Antibody Fv design against a cytochrome c oxidase subunit

The starting design is an antibody Fv that sits across a mostly helical face of its target, a cytochrome c oxidase subunit from Sauria. The structures and binding effects described here may be plausible, but all are computed and none is measured.

Target sequence: MSEAIKSKIENYKTAPFDSRFPNQNQTRGCWQNYLDFHRCEKAMNTKGSDPYVCQWYKKVYSSLCPSFWVDNWDELRDNGCFPGKI

Starting design: VH: EVQLVESGGGLVQPGGSLRLSCAASGFTFSNYAMNWVRQAPGKGLEWVSWIGTKGTLIYYADSVKGRFTISRDNAKNSLSLQMNSLRDEDTAVYYCARSILLGFANYFDVWGQGTTVTVSS VL: DIQMTQSPSSVSASVGDRVTITCRASQGIDDNLAWYQQKPGKAPKFLIYAASNLQSGVPSRFSGSGSGTDFTLTISSLQPEDFATYYCLQQFGRPVTFGGGTKVEIK

Backbone model:
Amino acid sequence: MSEAIKSKIENYKTAPFDSRFPNQNQTRGCWQNYLDFHRCEKAMNTKGSDPYVCQWYKKVYSSLCPSFWVDNWDELRDNGCFPGKI
Amino acid sequence: EVQLVESGGGLVQPGGSLRLSCAASGFTFSNYAMNWVRQAPGKGLEWVSWIGTKGTLIYYADSVKGRFTISRDNAKNSLSLQMNSLRDEDTAVYYCARSILLGFANYFDVWGQGTTVTVSS
Amino acid sequence: DIQMTQSPSSVSASVGDRVTITCRASQGIDDNLAWYQQKPGKAPKFLIYAASNLQSGVPSRFSGSGSGTDFTLTISSLQPEDFATYYCLQQFGRPVTFGGGTKVEIK
């Protein structure tokens, strides 16, 4: 679990879609791109860099995730209760 | 100990109204989305409504939209369901249930014991 | 709406029997499927999440499997306390939907 998250952080600079695994579970892809978007924005804001490069992750999770899940996750993040590491 | 206790059930005529309450204790209520789930006599479970942690994101089952209103009071650790224009098919045991995010999805991890609503002429 | 179809609607079995309950989704839900146990007069009890993960405190004789549309709950050796109705649940799509339930009767 935490090793998979660390690997995703390190792969951040590449395209979020990995063509080697085209049949990956939509739910896992949804979750991972949601995390990667918010991690990317945090990293760019910390560096003082333009977060626009992060929008690729947002486009991907918006197409993969049920909107209800994203609404719930956004609310949990706003409350400080989101369990994903960002 | 985490507890949810429903109240406010009773007998009501068709077209009538009833307000259910759910008292929460043993956890930080404002950190959890909450649900109502009902079970008609001898039937299966049916999800009724969901309310987000702040009380602003709300969803209803189609069978109750426009008639039921879910709300919460985080200062009082309470969840409510206002039921208007009640019909015979609303007769059920009503449970409140806490949502928890496990893995990627939400599940109902804590349930109350239920309160019975009977809609009868 | 995602419809959840459970079968059988009921089963009679003896202590020690292997019992298998199935749940089918009308469209793919990956592994986003939970199982609940409900004893008469009681609220449902959370058994399994994400198709195959047992909740803490659930006996190891319970197991779940499946992905996509077809899911199973298995009780490997039925015990007297397993008399209950079992429900599957999905929250992948809205509205949240349960299966119709499977009543397990012990004789």

Residues are numbered sequentially along each chain, not by an antibody scheme. Heavy-chain CDR-H2 lies along the target helix running from Phe68 to Asn79. In CDR-H3, heavy-chain Leu101 rests against target Trp73, Leu76, Phe82 and Pro83, while heavy-chain Phe104 reaches a second helical stretch around target Thr27 and Trp31. Light-chain CDR-L1 hydrogen-bonds to target Thr27, and CDR-L3 covers target Pro66, Phe68 and Trp69. Each mutant is made from, and compared with, the best design so far, called the parent.

Mutant 1. Should heavy-chain Asn31Lys be adopted, the target is predicted to be held about equally tightly. This CDR-H1 residue leans on target Cys81, in a loop, whether it is asparagine or lysine. The added length and positive charge find no new partner, and the mutation is not kept.

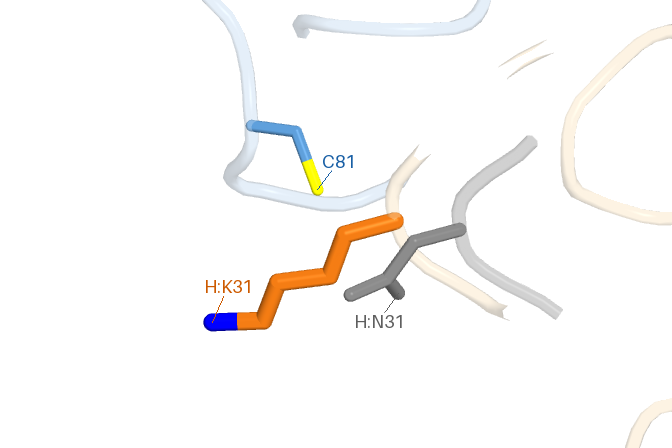
Heavy-chain Asn31Lys is shown beside target Cys81, with the old side chain in gray, the new one in orange and the target in blue. Here and below, any dashes link polar atoms that lie close in one sampled model; a bond that most other predictions lack is treated as absent in the text.

Mutant 2. Should the binder carry light-chain Asp30His and Phe92Val, its affinity is expected to fall. In the parent, Asp30 touches target Asn25 and hydrogen-bonds to the backbone of Gln26 and Thr27 and to the Thr27 side chain, while light-chain Phe92 covers target Pro66 and Trp69. The mutant cannot be placed reliably on the target. Disrupted hydrogen bonds or a smaller nonpolar surface could be responsible, but the two mutations cannot be judged separately. Both are dropped.

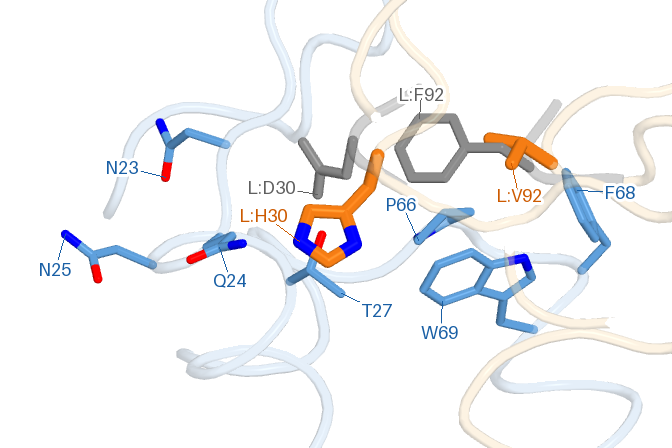
Light-chain Asp30His and Phe92Val are shown with target residues including Asn25, Thr27, Pro66 and Trp69.

Mutant 3. Swapping in light-chain Asn32Asp is predicted to leave the Fv a weaker binder. The CDR-L1 asparagine hydrogen-bonds to target Thr27 and lies against Trp69; the aspartate's contacts are uncertain. Since the two side chains have nearly the same shape, the likely cost is losing a hydrogen-bond donor or placing a charge beside an aromatic ring. Asn32 stays.

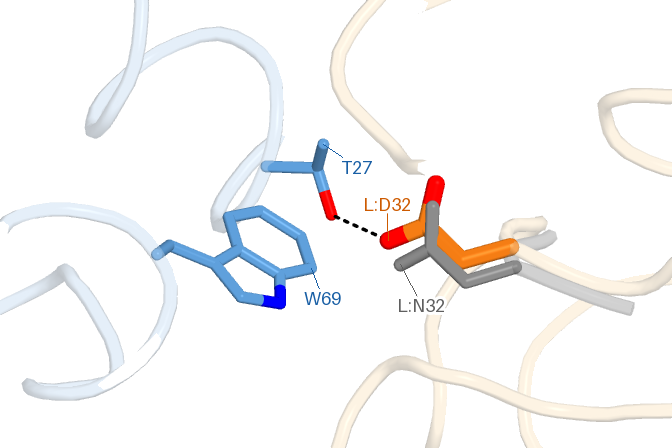
Light-chain Asn32Asp is shown with target Thr27 and Trp69.

Mutant 4. Computationally, the Fv carrying heavy-chain Gly52His and Gly103Val binds less well than the parent. Gly52 in CDR-H2 only grazes target Glu75, and Gly103 in CDR-H3 does the same with target Trp31. No dependable model of the mutant complex emerges. Glycine fits tight spaces and unusual backbone turns, so either new side chain might disturb its loop. Neither is kept.

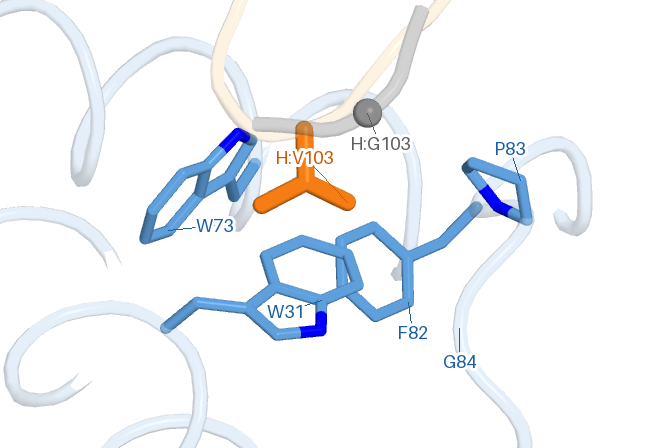
Heavy-chain Gly103Val is laid onto the parent's pose near target Trp31, Trp73, Phe82 and Pro83.

Mutant 5. The heavy-chain Tyr59Arg mutant's predicted affinity sinks below the parent's. This CDR-H2 tyrosine does two jobs, meeting the ring of target Phe68 and hydrogen-bonding to Asp71. Arginine could in principle pair with that aspartate, but the mutant has no trustworthy pose to show it. An aromatic ring with a polar tip seems the better match, and Tyr59 remains.

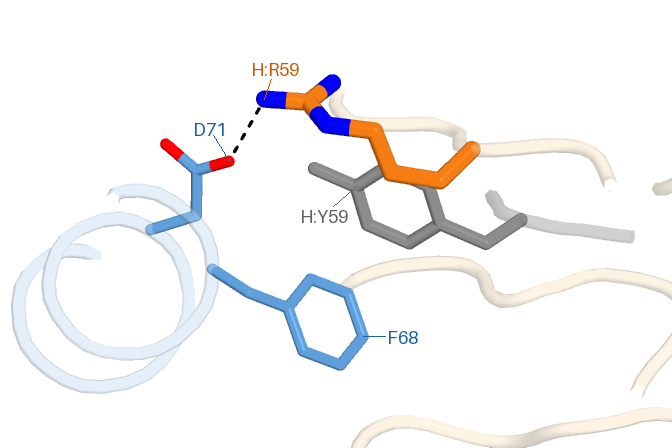
Heavy-chain Tyr59Arg is shown with target Phe68 and Asp71.

Mutant 6. Should heavy-chain Thr53Leu be adopted, the target is predicted to be held more tightly. The CDR-H2 threonine makes a backbone hydrogen bond to target Glu75 and another hydrogen bond to Asn79. Leucine keeps the first and trades the second for packing against target Glu75, Leu76 and Asn79, while heavy-chain Asn31 picks up a hydrogen bond to Asn79. The gain plausibly comes from covering more of the helix without leaving that polar group unpaired. This mutant becomes the parent.

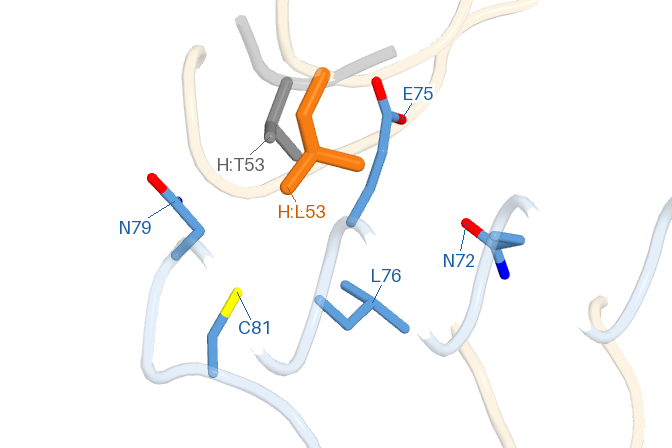
Heavy-chain Thr53Leu is shown with target residues including Glu75, Leu76 and Asn79.

Mutant 7. Should the binder carry light-chain Asn32Arg, its computed affinity falls. Arginine still reaches target Thr27 and Trp69 but lacks the hydrogen bond to Thr27. Target Trp69 also gains a backbone hydrogen bond from light-chain Phe92 and loses contact with heavy-chain Ala105. Together with the aspartate result, this suggests that the site prefers a compact, neutral amide to either charge. The parent is unchanged.

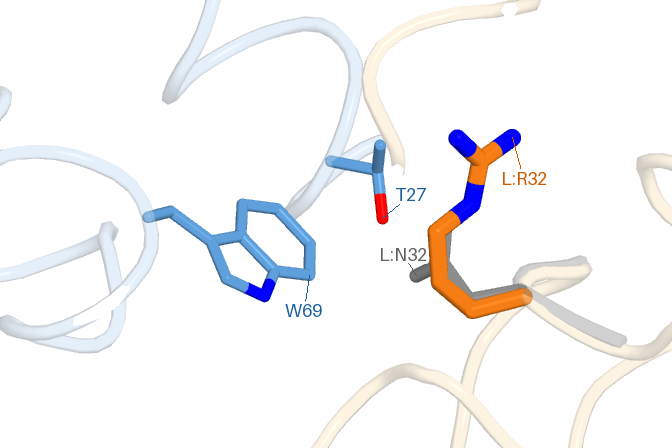
Light-chain Asn32Arg is shown with target Thr27 and Trp69.

Mutant 8. Swapping in heavy-chain Leu53Tyr is expected to leave the Fv a much weaker binder. Leucine fits against target Glu75, Leu76 and Asn79, whereas the tyrosine mutant finds no convincing position on the target. Its long, rigid ring may be too large for the space between loop and helix. Leu53 is retained.

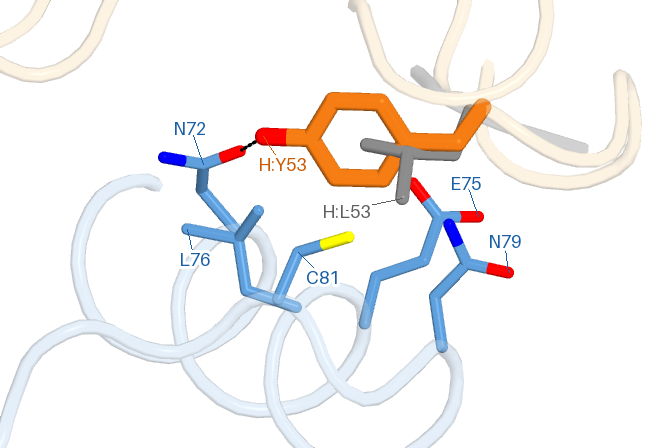
Heavy-chain Leu53Tyr is shown with target residues including Glu75, Leu76 and Asn79.

Mutant 9. Computationally, the Fv carrying heavy-chain Leu101Ile binds comparably to the parent. At this CDR-H3 position, isoleucine keeps the contacts with target Leu76 and Pro83 but gives up Trp73 and Phe82. Meanwhile, heavy-chain Lys54 gains a backbone hydrogen bond to target Glu75. The changes may offset each other, and the parent keeps its leucine.

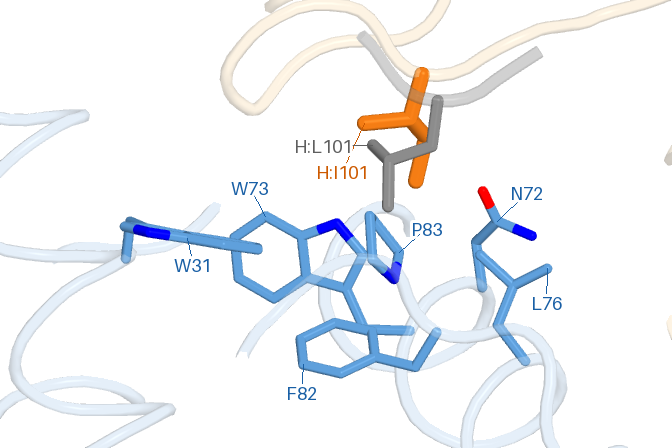
Heavy-chain Leu101Ile is shown among target residues including Trp73, Leu76, Phe82 and Pro83.

Mutant 10. The light-chain Gln27His mutant's predicted affinity stays roughly level with the parent's. Neither side chain at this CDR-L1 position makes lasting contact with the target, which probably explains the indifference. The mutation is not carried forward.

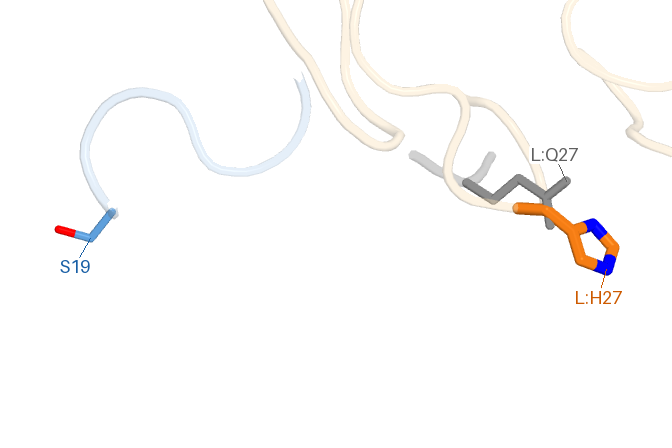
Light-chain Gln27His is shown with target Ser19.

Mutant 11. Should heavy-chain Gly52His be adopted on its own, the target is predicted to be held far more weakly. The glycine just brushes target Glu75, and the histidine mutant's placement is unresolved. A side chain here may crowd the helix or bend the loop that presents heavy-chain Leu53. This mutation could account for mutant 4, although that had a different parent and the effect of Gly103Val remains unknown. Gly52 stays.

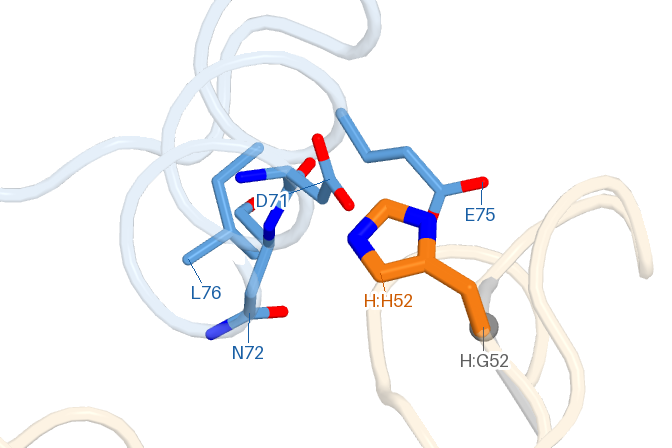
Heavy-chain Gly52His is laid onto the parent's pose near target Asp71, Asn72, Glu75 and Leu76.

Mutant 12. Should the binder carry heavy-chain Leu53Arg, its affinity is expected to fall steeply. Leucine's contacts with target Glu75, Leu76 and Asn79 give way to a complex that cannot be modelled with confidence. A nearby glutamate might seem to invite a positive charge, but the position appears to need compact nonpolar packing. The mutation is dropped.

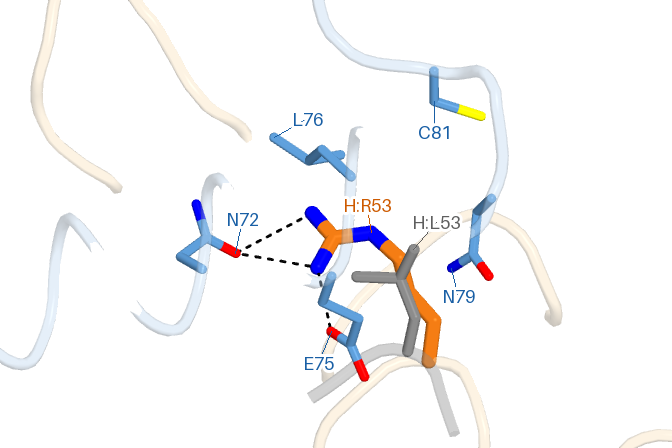
Heavy-chain Leu53Arg is shown with target Asn72, Glu75, Leu76, Asn79 and Cys81.

Mutant 13. Swapping in heavy-chain Leu53Lys is predicted to leave the Fv a far weaker binder. Again, no reliable arrangement replaces leucine's fit on the helix. Lysine is slimmer than arginine or tyrosine, yet all three are longer than leucine and end in a polar group, which may be hard to accommodate beside target Leu76. The parent stands.

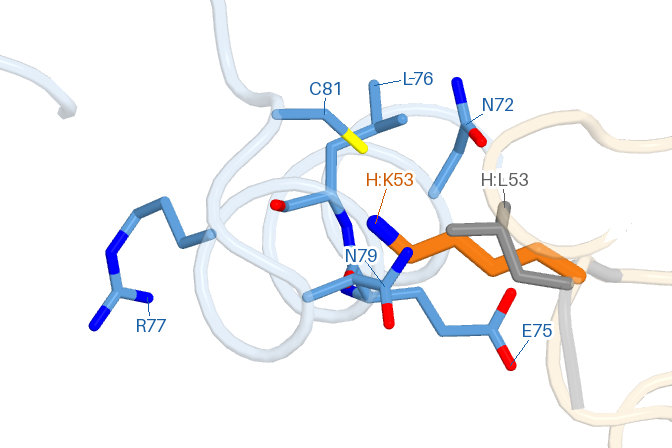
Heavy-chain Leu53Lys is laid onto the parent's pose near target Glu75, Leu76, Arg77 and Asn79.

Mutant 14. Computationally, the Fv carrying light-chain Arg94Leu binds more favorably than the parent. The CDR-L3 arginine touches target Phe68 in the starting design but has no persistent contact in the current parent. Leucine settles against that ring, probably a better partner for it than a flexible, charged chain. The improvement comes even though heavy-chain Leu101 loses target Phe82 and light-chain Asp30 loses its hydrogen bond to the backbone of target Gln26. The new parent carries both heavy-chain Leu53 and light-chain Leu94.

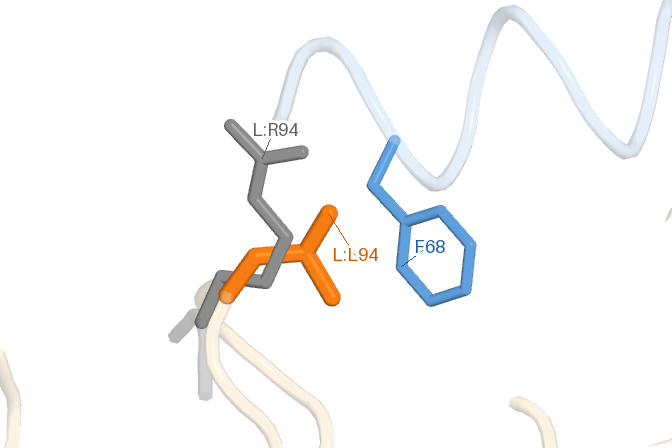
Light-chain Arg94Leu is shown with target Phe68.

Mutant 15. The heavy-chain Thr56Asn mutant's modelled affinity stays about level with the parent's. Both small polar residues in CDR-H2 only skim target Glu75. Light-chain Asp30 regains its hydrogen bond to the backbone of target Gln26, with no evident benefit, and the mutation is left out.

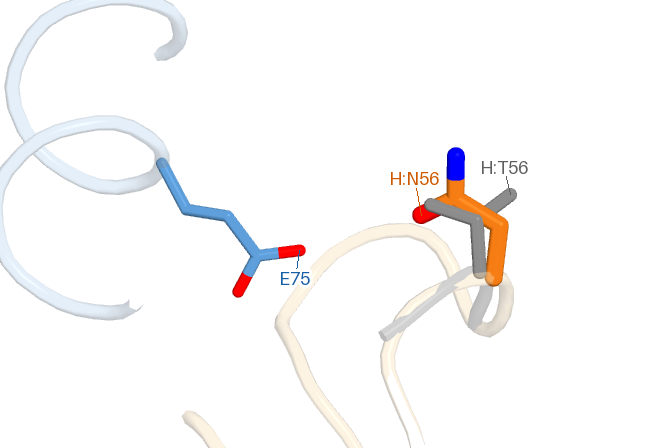
Heavy-chain Thr56Asn is shown with target Glu75.

Mutant 16. Should heavy-chain Phe104Pro and light-chain Gly93Tyr be adopted, the target is predicted to be held more tightly. In CDR-H3, phenylalanine lies against target Thr27, Arg28 and Trp31. Proline gives up Arg28, keeps the other two and adds target Trp69 and Trp73, with a backbone hydrogen bond to Trp73. In CDR-L3, tyrosine reaches target Pro66, where glycine makes no regular contact. Elsewhere, heavy-chain Lys54 meets target Glu75, heavy-chain Leu101 recovers target Phe82, and light-chain Phe92 touches target Gln26. Proline and aromatic rings generally pack well together, and each mutation creates such a pairing, but neither can be credited alone. Both enter the parent.

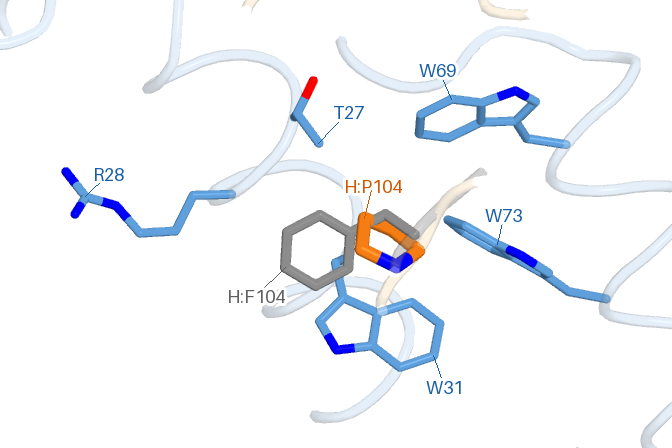
Heavy-chain Phe104Pro is shown with target Thr27, Arg28, Trp31, Trp69 and Trp73.

Mutant 17. Should the binder carry light-chain Asp30Ser, its affinity is expected to fall. In this parent, the CDR-L1 aspartate lies against target Asn23, Gln24 and Thr27 and hydrogen-bonds to both the backbone and side chain of Thr27. Serine scarcely reaches these residues, and light-chain Phe92 loses target Gln26. The shorter, uncharged side chain seems unable to replace the carboxylate's hydrogen bonds, so Asp30 stays.

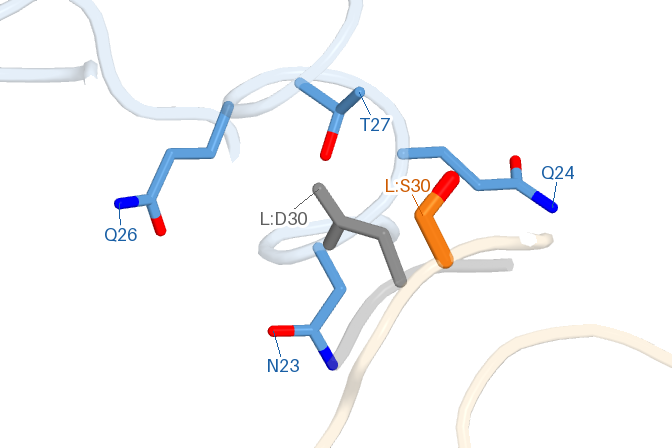
Light-chain Asp30Ser is shown with target Asn23, Gln24, Gln26 and Thr27.

The best design overall is mutant 16, which carries heavy-chain Thr53Leu and Phe104Pro with light-chain Gly93Tyr and Arg94Leu. It is predicted to bind far better than the starting design, and its interface is modelled with moderate confidence.

Final design: VH: EVQLVESGGGLVQPGGSLRLSCAASGFTFSNYAMNWVRQAPGKGLEWVSWIGLKGTLIYYADSVKGRFTISRDNAKNSLSLQMNSLRDEDTAVYYCARSILLGPANYFDVWGQGTTVTVSS VL: DIQMTQSPSSVSASVGDRVTITCRASQGIDDNLAWYQQKPGKAPKFLIYAASNLQSGVPSRFSGSGSGTDFTLTISSLQPEDFATYYCLQQFYLPVTFGGGTKVEIK

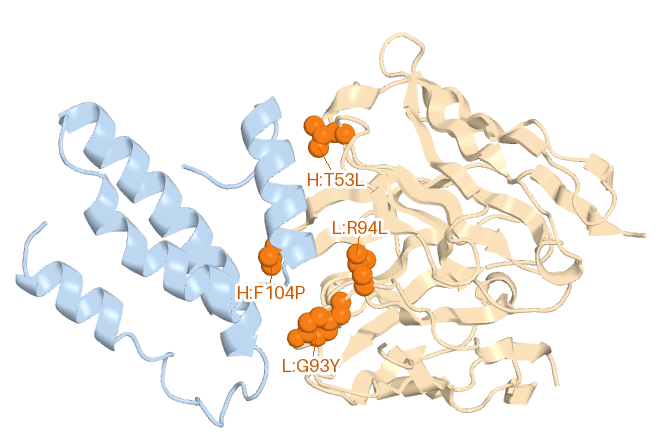
The whole final complex is shown with the target in pale blue, the binder in pale orange and the side chains that differ from the start as orange spheres.

Against this target, the predictions favor close nonpolar packing on the helical face. Heavy-chain position 53 does best with leucine beside target Leu76, and heavy-chain position 101 accepts leucine or isoleucine against target Leu76 and Pro83. Light-chain position 94 prefers leucine to arginine at target Phe68. Heavy-chain Pro104, among the target's tryptophans, and light-chain Tyr93, on target Pro66, are favored as a pair.

Around this packing, the predictions favor specific hydrogen-bonding groups: light-chain Asp30 and Asn32 for target Thr27, and heavy-chain Tyr59 for target Asp71, with its ring on Phe68. The final model also uses heavy-chain Trp50 and Asn106 at target Asn72, light-chain Gln91 and Phe92 at target Trp69, and a salt bridge from heavy-chain Lys54 to target Asp78, though no mutant tests these individually. The changes predicted to weaken binding, and so best avoided, are long polar or charged side chains at heavy-chain 53, bulk in place of heavy-chain Gly52, arginine at heavy-chain 59, either charge at light-chain 32, and shortening light-chain Asp30 to serine.